# Editing a nanobody against ribosomal protein S6

The starting design is a 118-residue nanobody whose three binding loops rest against a largely helical surface of 30S ribosomal protein S6 from Nitrososphaerota.

Target sequence: MNIIFEVSTTNYDKDIEFVTNALEDLQKLCETENGFKFGKPVSRFGWTFFKLWITPNLHLKIDAEFSDMIKKAKGRKQNEKFTNFMSDFFASKECSVKLKITEED

Starting nanobody: QGQLVESGGGLVQPGGSLRLSCADAGDTSRSLYMAWYRQAPGKERELVARILDSGRTYYADFVKGRFTISRDNAKSTLYLQMNSLKPEDTAMYYCARADLVPSGATYWGQGTRVTVSA

Residues are numbered sequentially along each chain, not by an antibody scheme. The binder's L32 in CDR1 and L100 in CDR3 share a hydrophobic patch formed by target F66, M69, F85 and F89. Binder Y33, R50 and L52 gather around target L29. In CDR2, S54 hydrogen-bonds to target E65, R56 forms salt bridges with target E31 and E65, and D53 lies near the like charge of target D68.

All structures and outcomes here are computed predictions, and no binding has been measured.

## Design 1: D99T

Under D99T, predicted binding is essentially unaffected. Aspartate and threonine both only graze target S92 from this CDR3 position, so the charge appears to matter little. The edit is not kept.

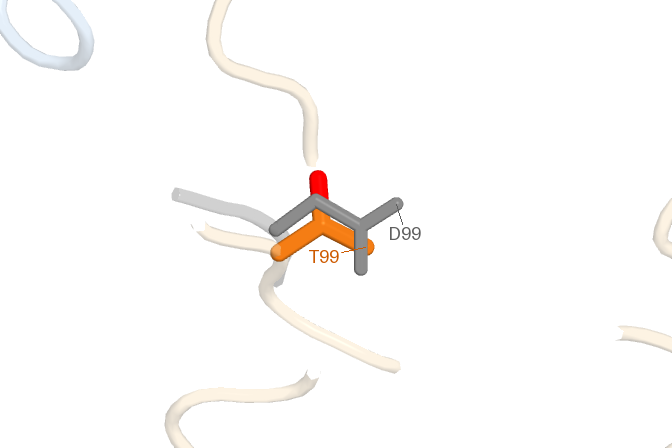
D99T, with the old side chain gray and the new one orange; target residues, blue in other close-ups, are too distant to be drawn. The close-ups each come from a single predicted structure, whose polar contacts are dashed; the text goes by what most predictions agree on, which may be fewer bonds.

## Design 2: L100F

Swapped into the starting design, L100F impairs predicted binding. Leucine nestles among target M69, F85, D88 and F89, whereas the variant cannot be placed reliably. A rigid aromatic ring may fit this space poorly despite being hydrophobic.

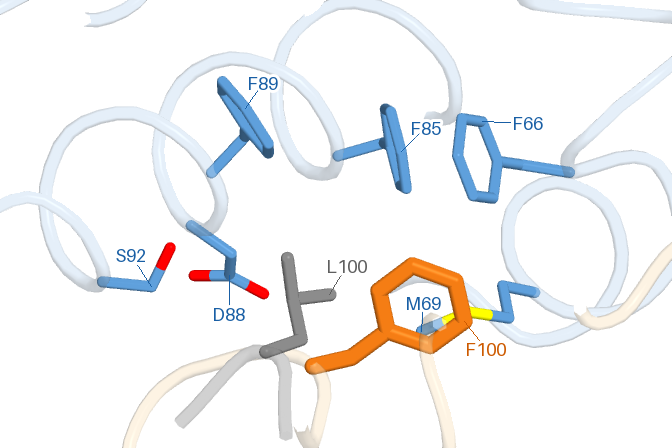
L100F laid onto the earlier pose, with target F66, M69, F85 and F89.

## Design 3: R56N

With R56N, modelled binding stays about where it was. Both salt bridges disappear, but asparagine hydrogen-bonds to target E65, and binder R50 gains a hydrogen bond to the backbone of target K28. Position 56 seems not to need a charge. The starting design remains the best design so far.

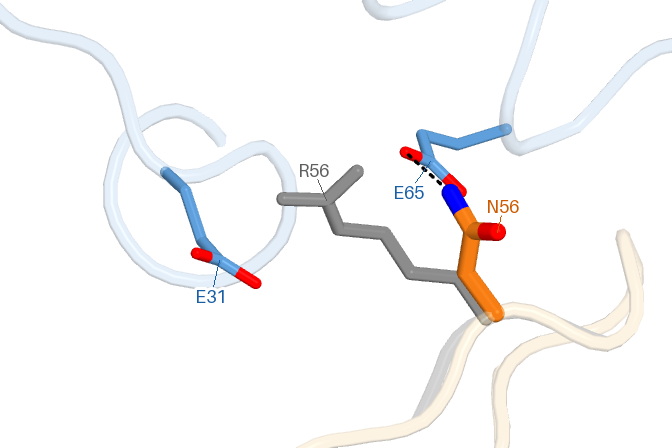
R56N beside target E31 and E65.

## Design 4: L100T

The model predicts that L100T weakens the interface. No dependable pose emerges, but threonine is shorter and more polar than leucine and probably covers the target's hydrophobic patch less well.

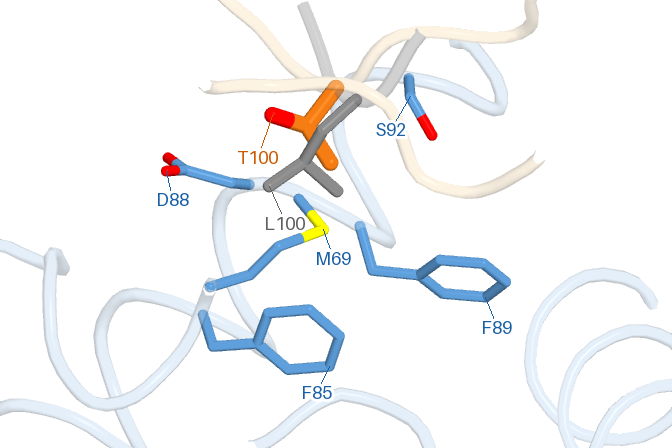
L100T with target M69, F85, D88 and F89.

## Design 5: S54H

Under S54H, expected binding is worse. Serine sits against target E65 and hydrogen-bonds to it, including backbone to backbone. The variant's placement is uncertain; such a close approach may leave no room for a ring.

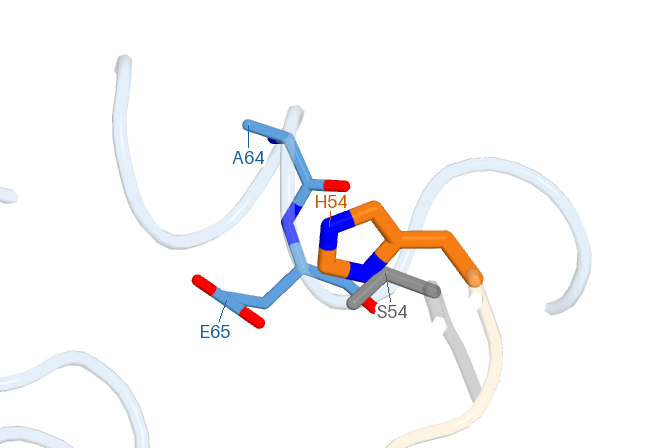
S54H beside target A64 and E65.

## Design 6: S29T + L32Y

Introduced together, S29T + L32Y boost predicted binding. Binder position 29 only brushes target M69, before and after. Tyrosine at 32 keeps leucine's contacts with target F66, M69 and F89, reaches target L29 and hydrogen-bonds to target K93. Binder R50 also trades its packing against target L29 for a hydrogen bond to that residue's backbone and a salt bridge with target E31.

A ring tipped with a hydroxyl plausibly suits a hydrophobic patch with a polar rim, although neither edit is tested alone. Both are carried forward.

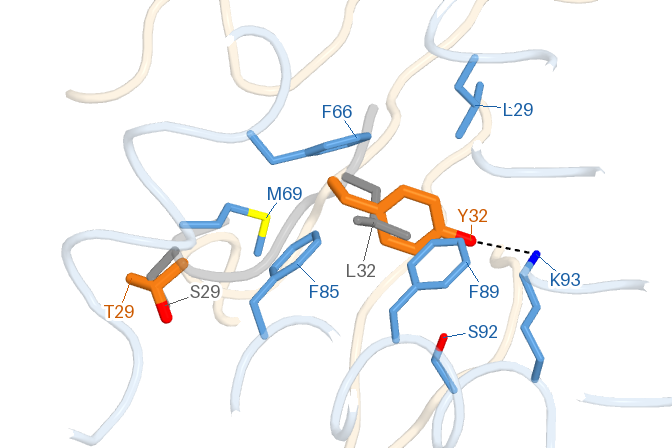
S29T + L32Y with target L29, F66, M69, F89 and K93.

## Design 7: R50N + R56K

With R50N + R56K, computed binding gets far worse. Both arginines pair with target E31 in the best design so far, and the variant has no trustworthy pose. Asparagine cannot replace the salt bridge from position 50, which may contribute, but the two edits are not separated.

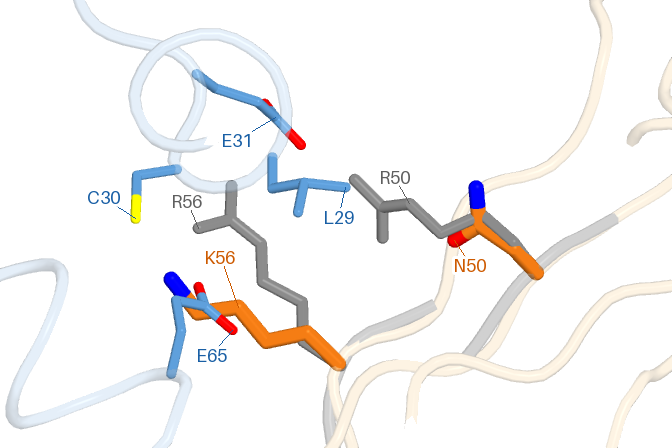
R50N + R56K laid onto the earlier pose, with target L29, E31 and E65.

## Design 8: D53P + R56K

According to the model, D53P + R56K strengthens the interface. Aspartate hydrogen-bonds to the backbone of target D68 and M69, but holds a negative charge close to D68. Proline gives up both the bonds and the repulsion while still resting against target F66. Lysine at 56 keeps only the salt bridge to target E65.

Elsewhere, binder T28 gains a hydrogen bond to target D68 and binder T29 meets target K72, while binder R30 and Y32 lose their links to target D88 and K93, respectively. Relief of repulsion and a stiffer loop may outweigh the losses. Both edits are kept.

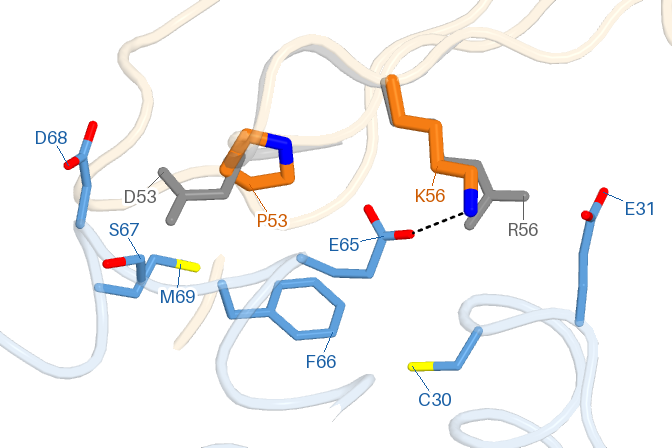
D53P + R56K with target E31, E65, F66 and D68.

## Design 9: L100Y

Under L100Y, predicted binding is far worse. Leucine lies against target M69, F85 and F89, and the tyrosine variant finds no convincing position. As with phenylalanine, the ring may be too bulky.

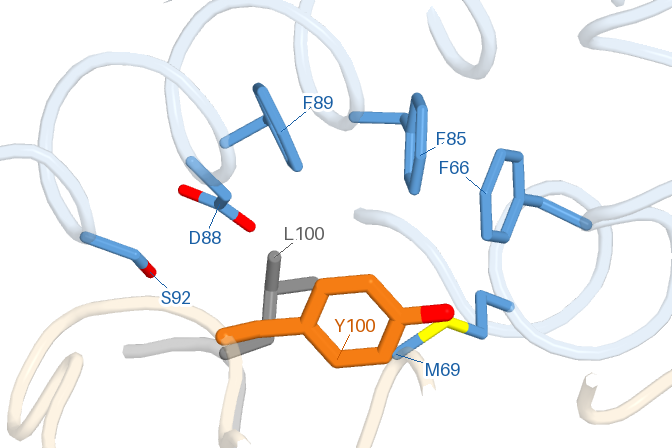
L100Y laid onto the earlier pose, with target M69, F85 and F89.

## Design 10: P53N

Placed in the best design so far, P53N severely impairs modelled binding. Asparagine loses proline's contact with target F66 and merely skims target E65, D68 and M69. Binder Y32 regains its bond to target K93, but binder Y33 and V101 lose their packing against target L29 and A91, respectively. Being uncharged is evidently not enough here, and proline's shape or rigidity probably matters.

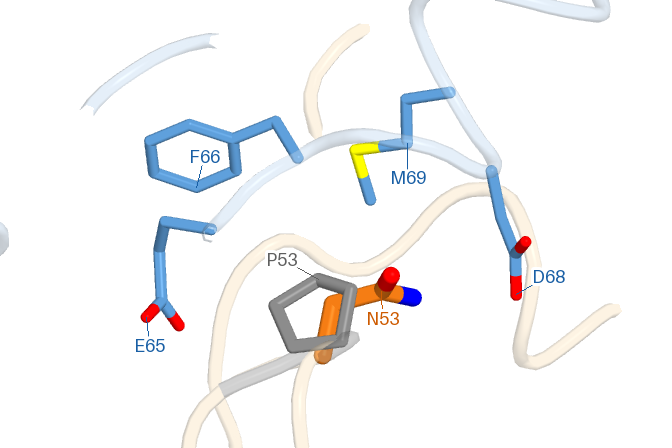
P53N with target E65, F66, D68 and M69.

## Design 11: S31F + Y32L

With S31F + Y32L, expected binding falls sharply. Binder S31 hardly reaches target M69, whereas Y32 spans the hydrophobic patch. The variant's pose is unresolved, so the cause could be added bulk at 31, the lost ring at 32, or both.

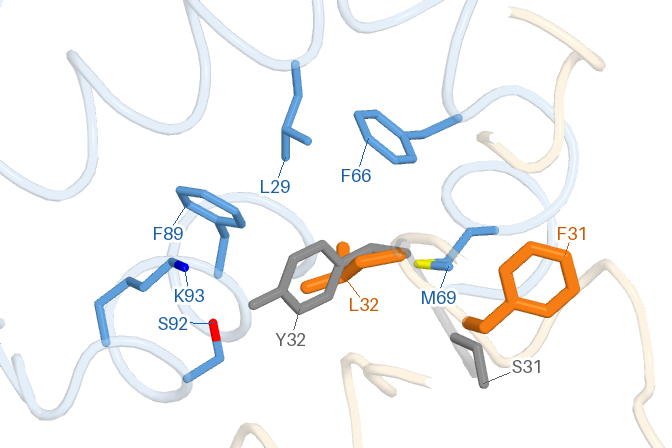
S31F + Y32L with target L29, F66, M69 and F89.

## Design 12: R30T + S54R

The model predicts that R30T + S54R greatly weakens the interface. Binder R30 makes only glancing contact with target M69, while S54 holds target E65. Crowding at 54 would agree with the histidine result, but there is no reliable pose to show it, and R30T may contribute.

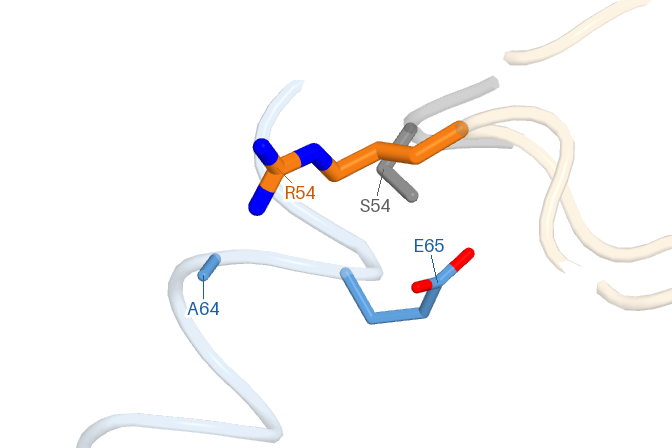
S54R beside target A64 and E65.

## Design 13: R50K + S54R

Under R50K + S54R, computed binding is far worse, and the binder's placement is again uncertain. R50 only skirts target K28, L29 and E31 at this stage, and lysine preserves its charge. Suspicion falls on replacing the serine beside target E65, though S54R is never tested alone.

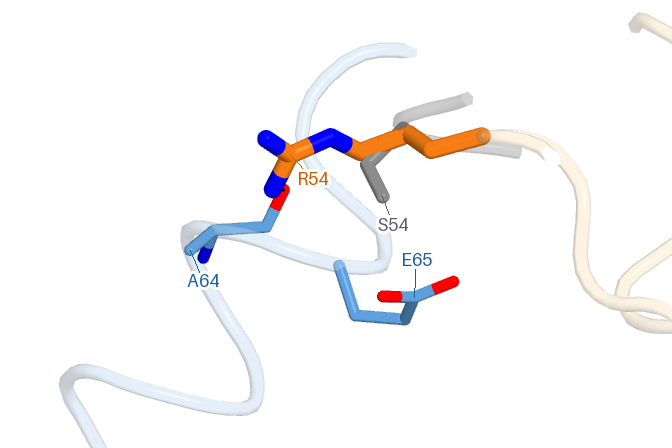
The S54R edit of this pair, with target A64 and E65.

## Design 14: Y58R

Swapped into the best design so far, Y58R improves predicted binding. This CDR2 tyrosine scarcely reaches target E31, a loop residue, whereas arginine forms a salt bridge with it. Binder Y32 also recovers its hydrogen bond to target K93. A long, positive side chain appears to suit this acidic spot, and the edit is kept.

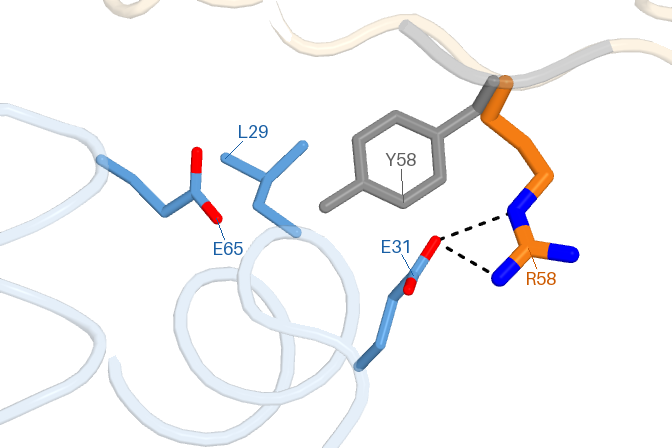
Y58R with target L29, E31 and E65.

## Design 15: K56S

With K56S, modelled binding gets better. Lysine, by now bridging target E31 and E65, gives way to a serine that hydrogen-bonds to E65, and binder V101 gains packing against target S92. The contacts do not readily explain why losing salt bridges helps; with R58 nearby, another positive charge may be redundant. S56 is carried forward.

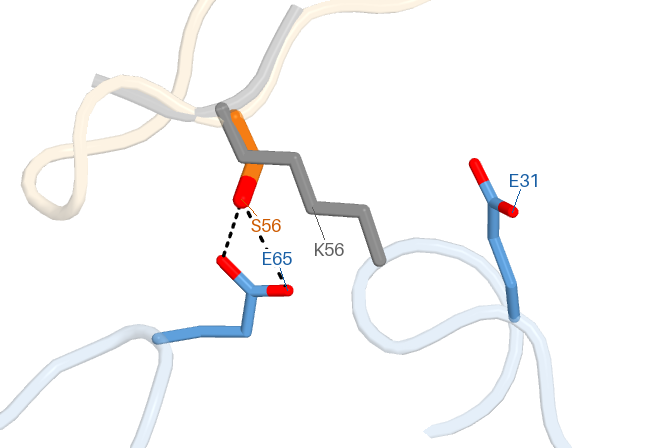
K56S beside target E31 and E65.

## Design 16: Y32V + S54A

In the model, Y32V + S54A weakens the interface substantially. Valine still touches target F66 and M69 but loses target L29, F89 and K93. Alanine keeps the backbone bond to target E65 but lacks serine's hydrogen-bonding hydroxyl. Binder V101 also loses its hold on target A91 and S92. Each edit removes contacts, so neither can take all the blame.

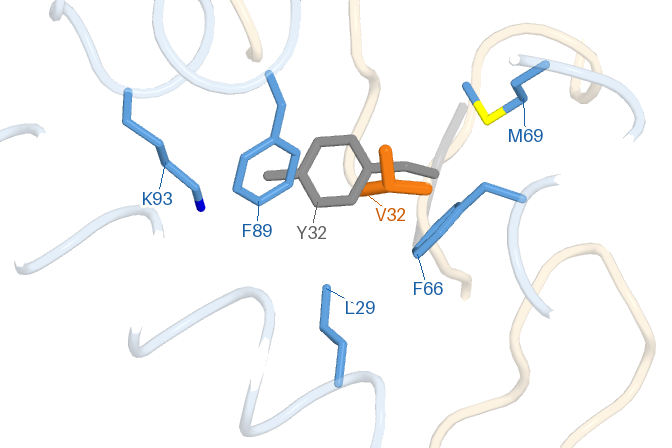
Y32V with target L29, F66, M69, F89 and K93.

## Design 17: Y33V

Under Y33V, predicted binding is far worse. The tyrosine leans on target L29, and the variant has no well-defined pose. Valine may be too short to maintain that contact.

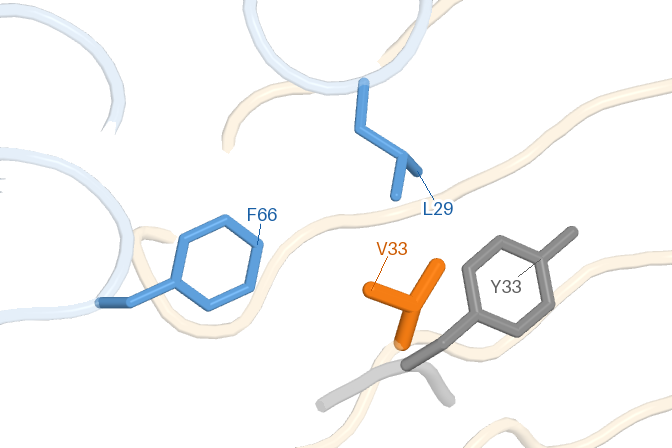
Y33V with target L29 and F66.

## Design 18: T29M + V101N

Introduced together, T29M + V101N severely impair expected binding. Binder T29 only grazes target M69, while V101 lies against target D88, A91 and S92 and makes a backbone hydrogen bond to S92. Asparagine may disturb that packing, but with two edits and no credible pose the cause stays open.

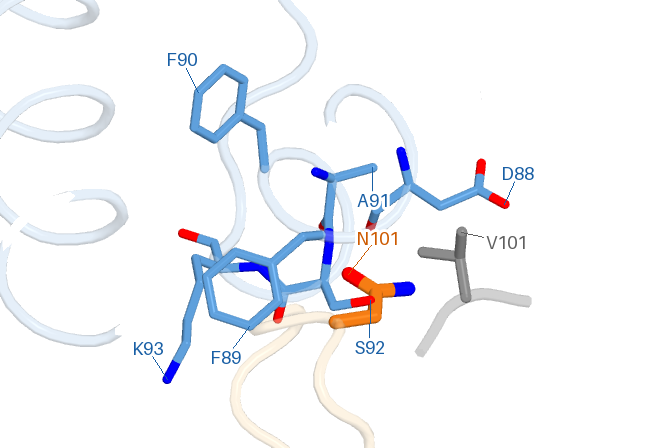
V101N laid onto the earlier pose, with target D88, A91 and S92.

## Design 19: Y33F + P53D

With Y33F + P53D, computed binding gets far worse. Phenylalanine preserves the contact with target L29. Aspartate regains its bonds to the backbone of target D68 and M69, but again brings like charges together at D68. That repulsion and the loss of proline are plausible causes, although the missing hydroxyl at 33 could also matter.

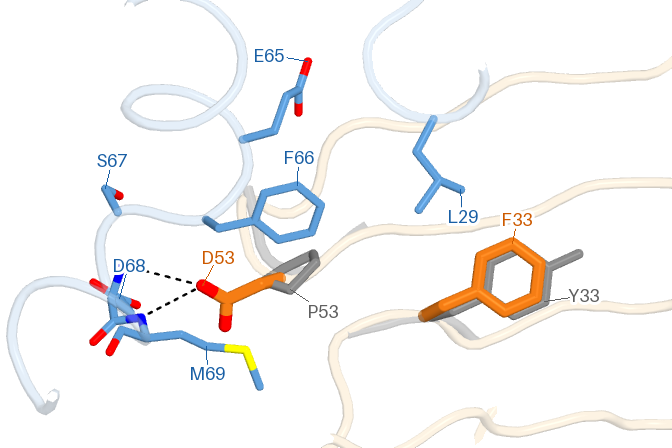
Y33F + P53D with target L29, F66, D68 and M69.

## The design with S29T + L32Y + D53P + R56S + Y58R

Design 15 is the best overall. It is predicted to bind far better than the starting design, and its interface is modelled with confidence.

Final sequence: QGQLVESGGGLVQPGGSLRLSCADAGDTTRSYYMAWYRQAPGKERELVARILPSGSTRYADFVKGRFTISRDNAKSTLYLQMNSLKPEDTAMYYCARADLVPSGATYWGQGTRVTVSA

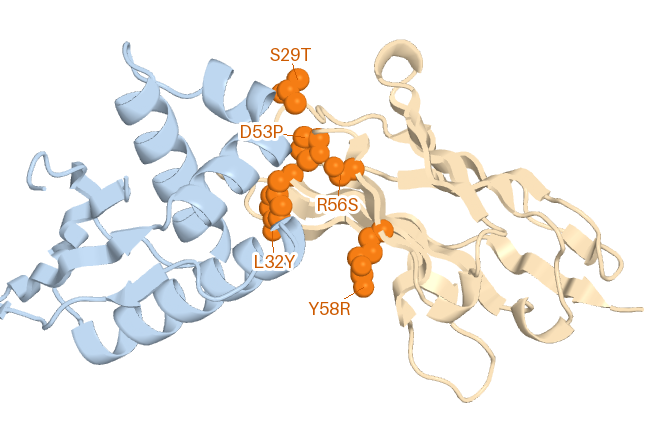
The whole final complex, with the target pale blue, the binder pale orange and side chains that differ from the start as orange spheres.

On the target's hydrophobic patch, the predictions favor a different shape at each binder position: tyrosine at 32 to span the patch and reach target K93, proline at 53 against target F66, and leucine at 100. Binder V101 extends the contact to target A91 and S92, while Y33 and L52 cover target L29.

Beside target E65, they favor small hydrogen-bonding side chains, with serine at binder positions 54 and 56. Near target E31 they favor arginine at 50 and 58, although in the final model it is R50 that holds the salt bridge.

The predictions argue against aromatic or small polar residues at binder position 100, bulk at 54, a short side chain at 33, and asparagine at 53. Less certainly, because the evidence comes from paired edits, they also disfavor shrinking Y32, making position 101 polar, or placing an acid at 53 beside target D68.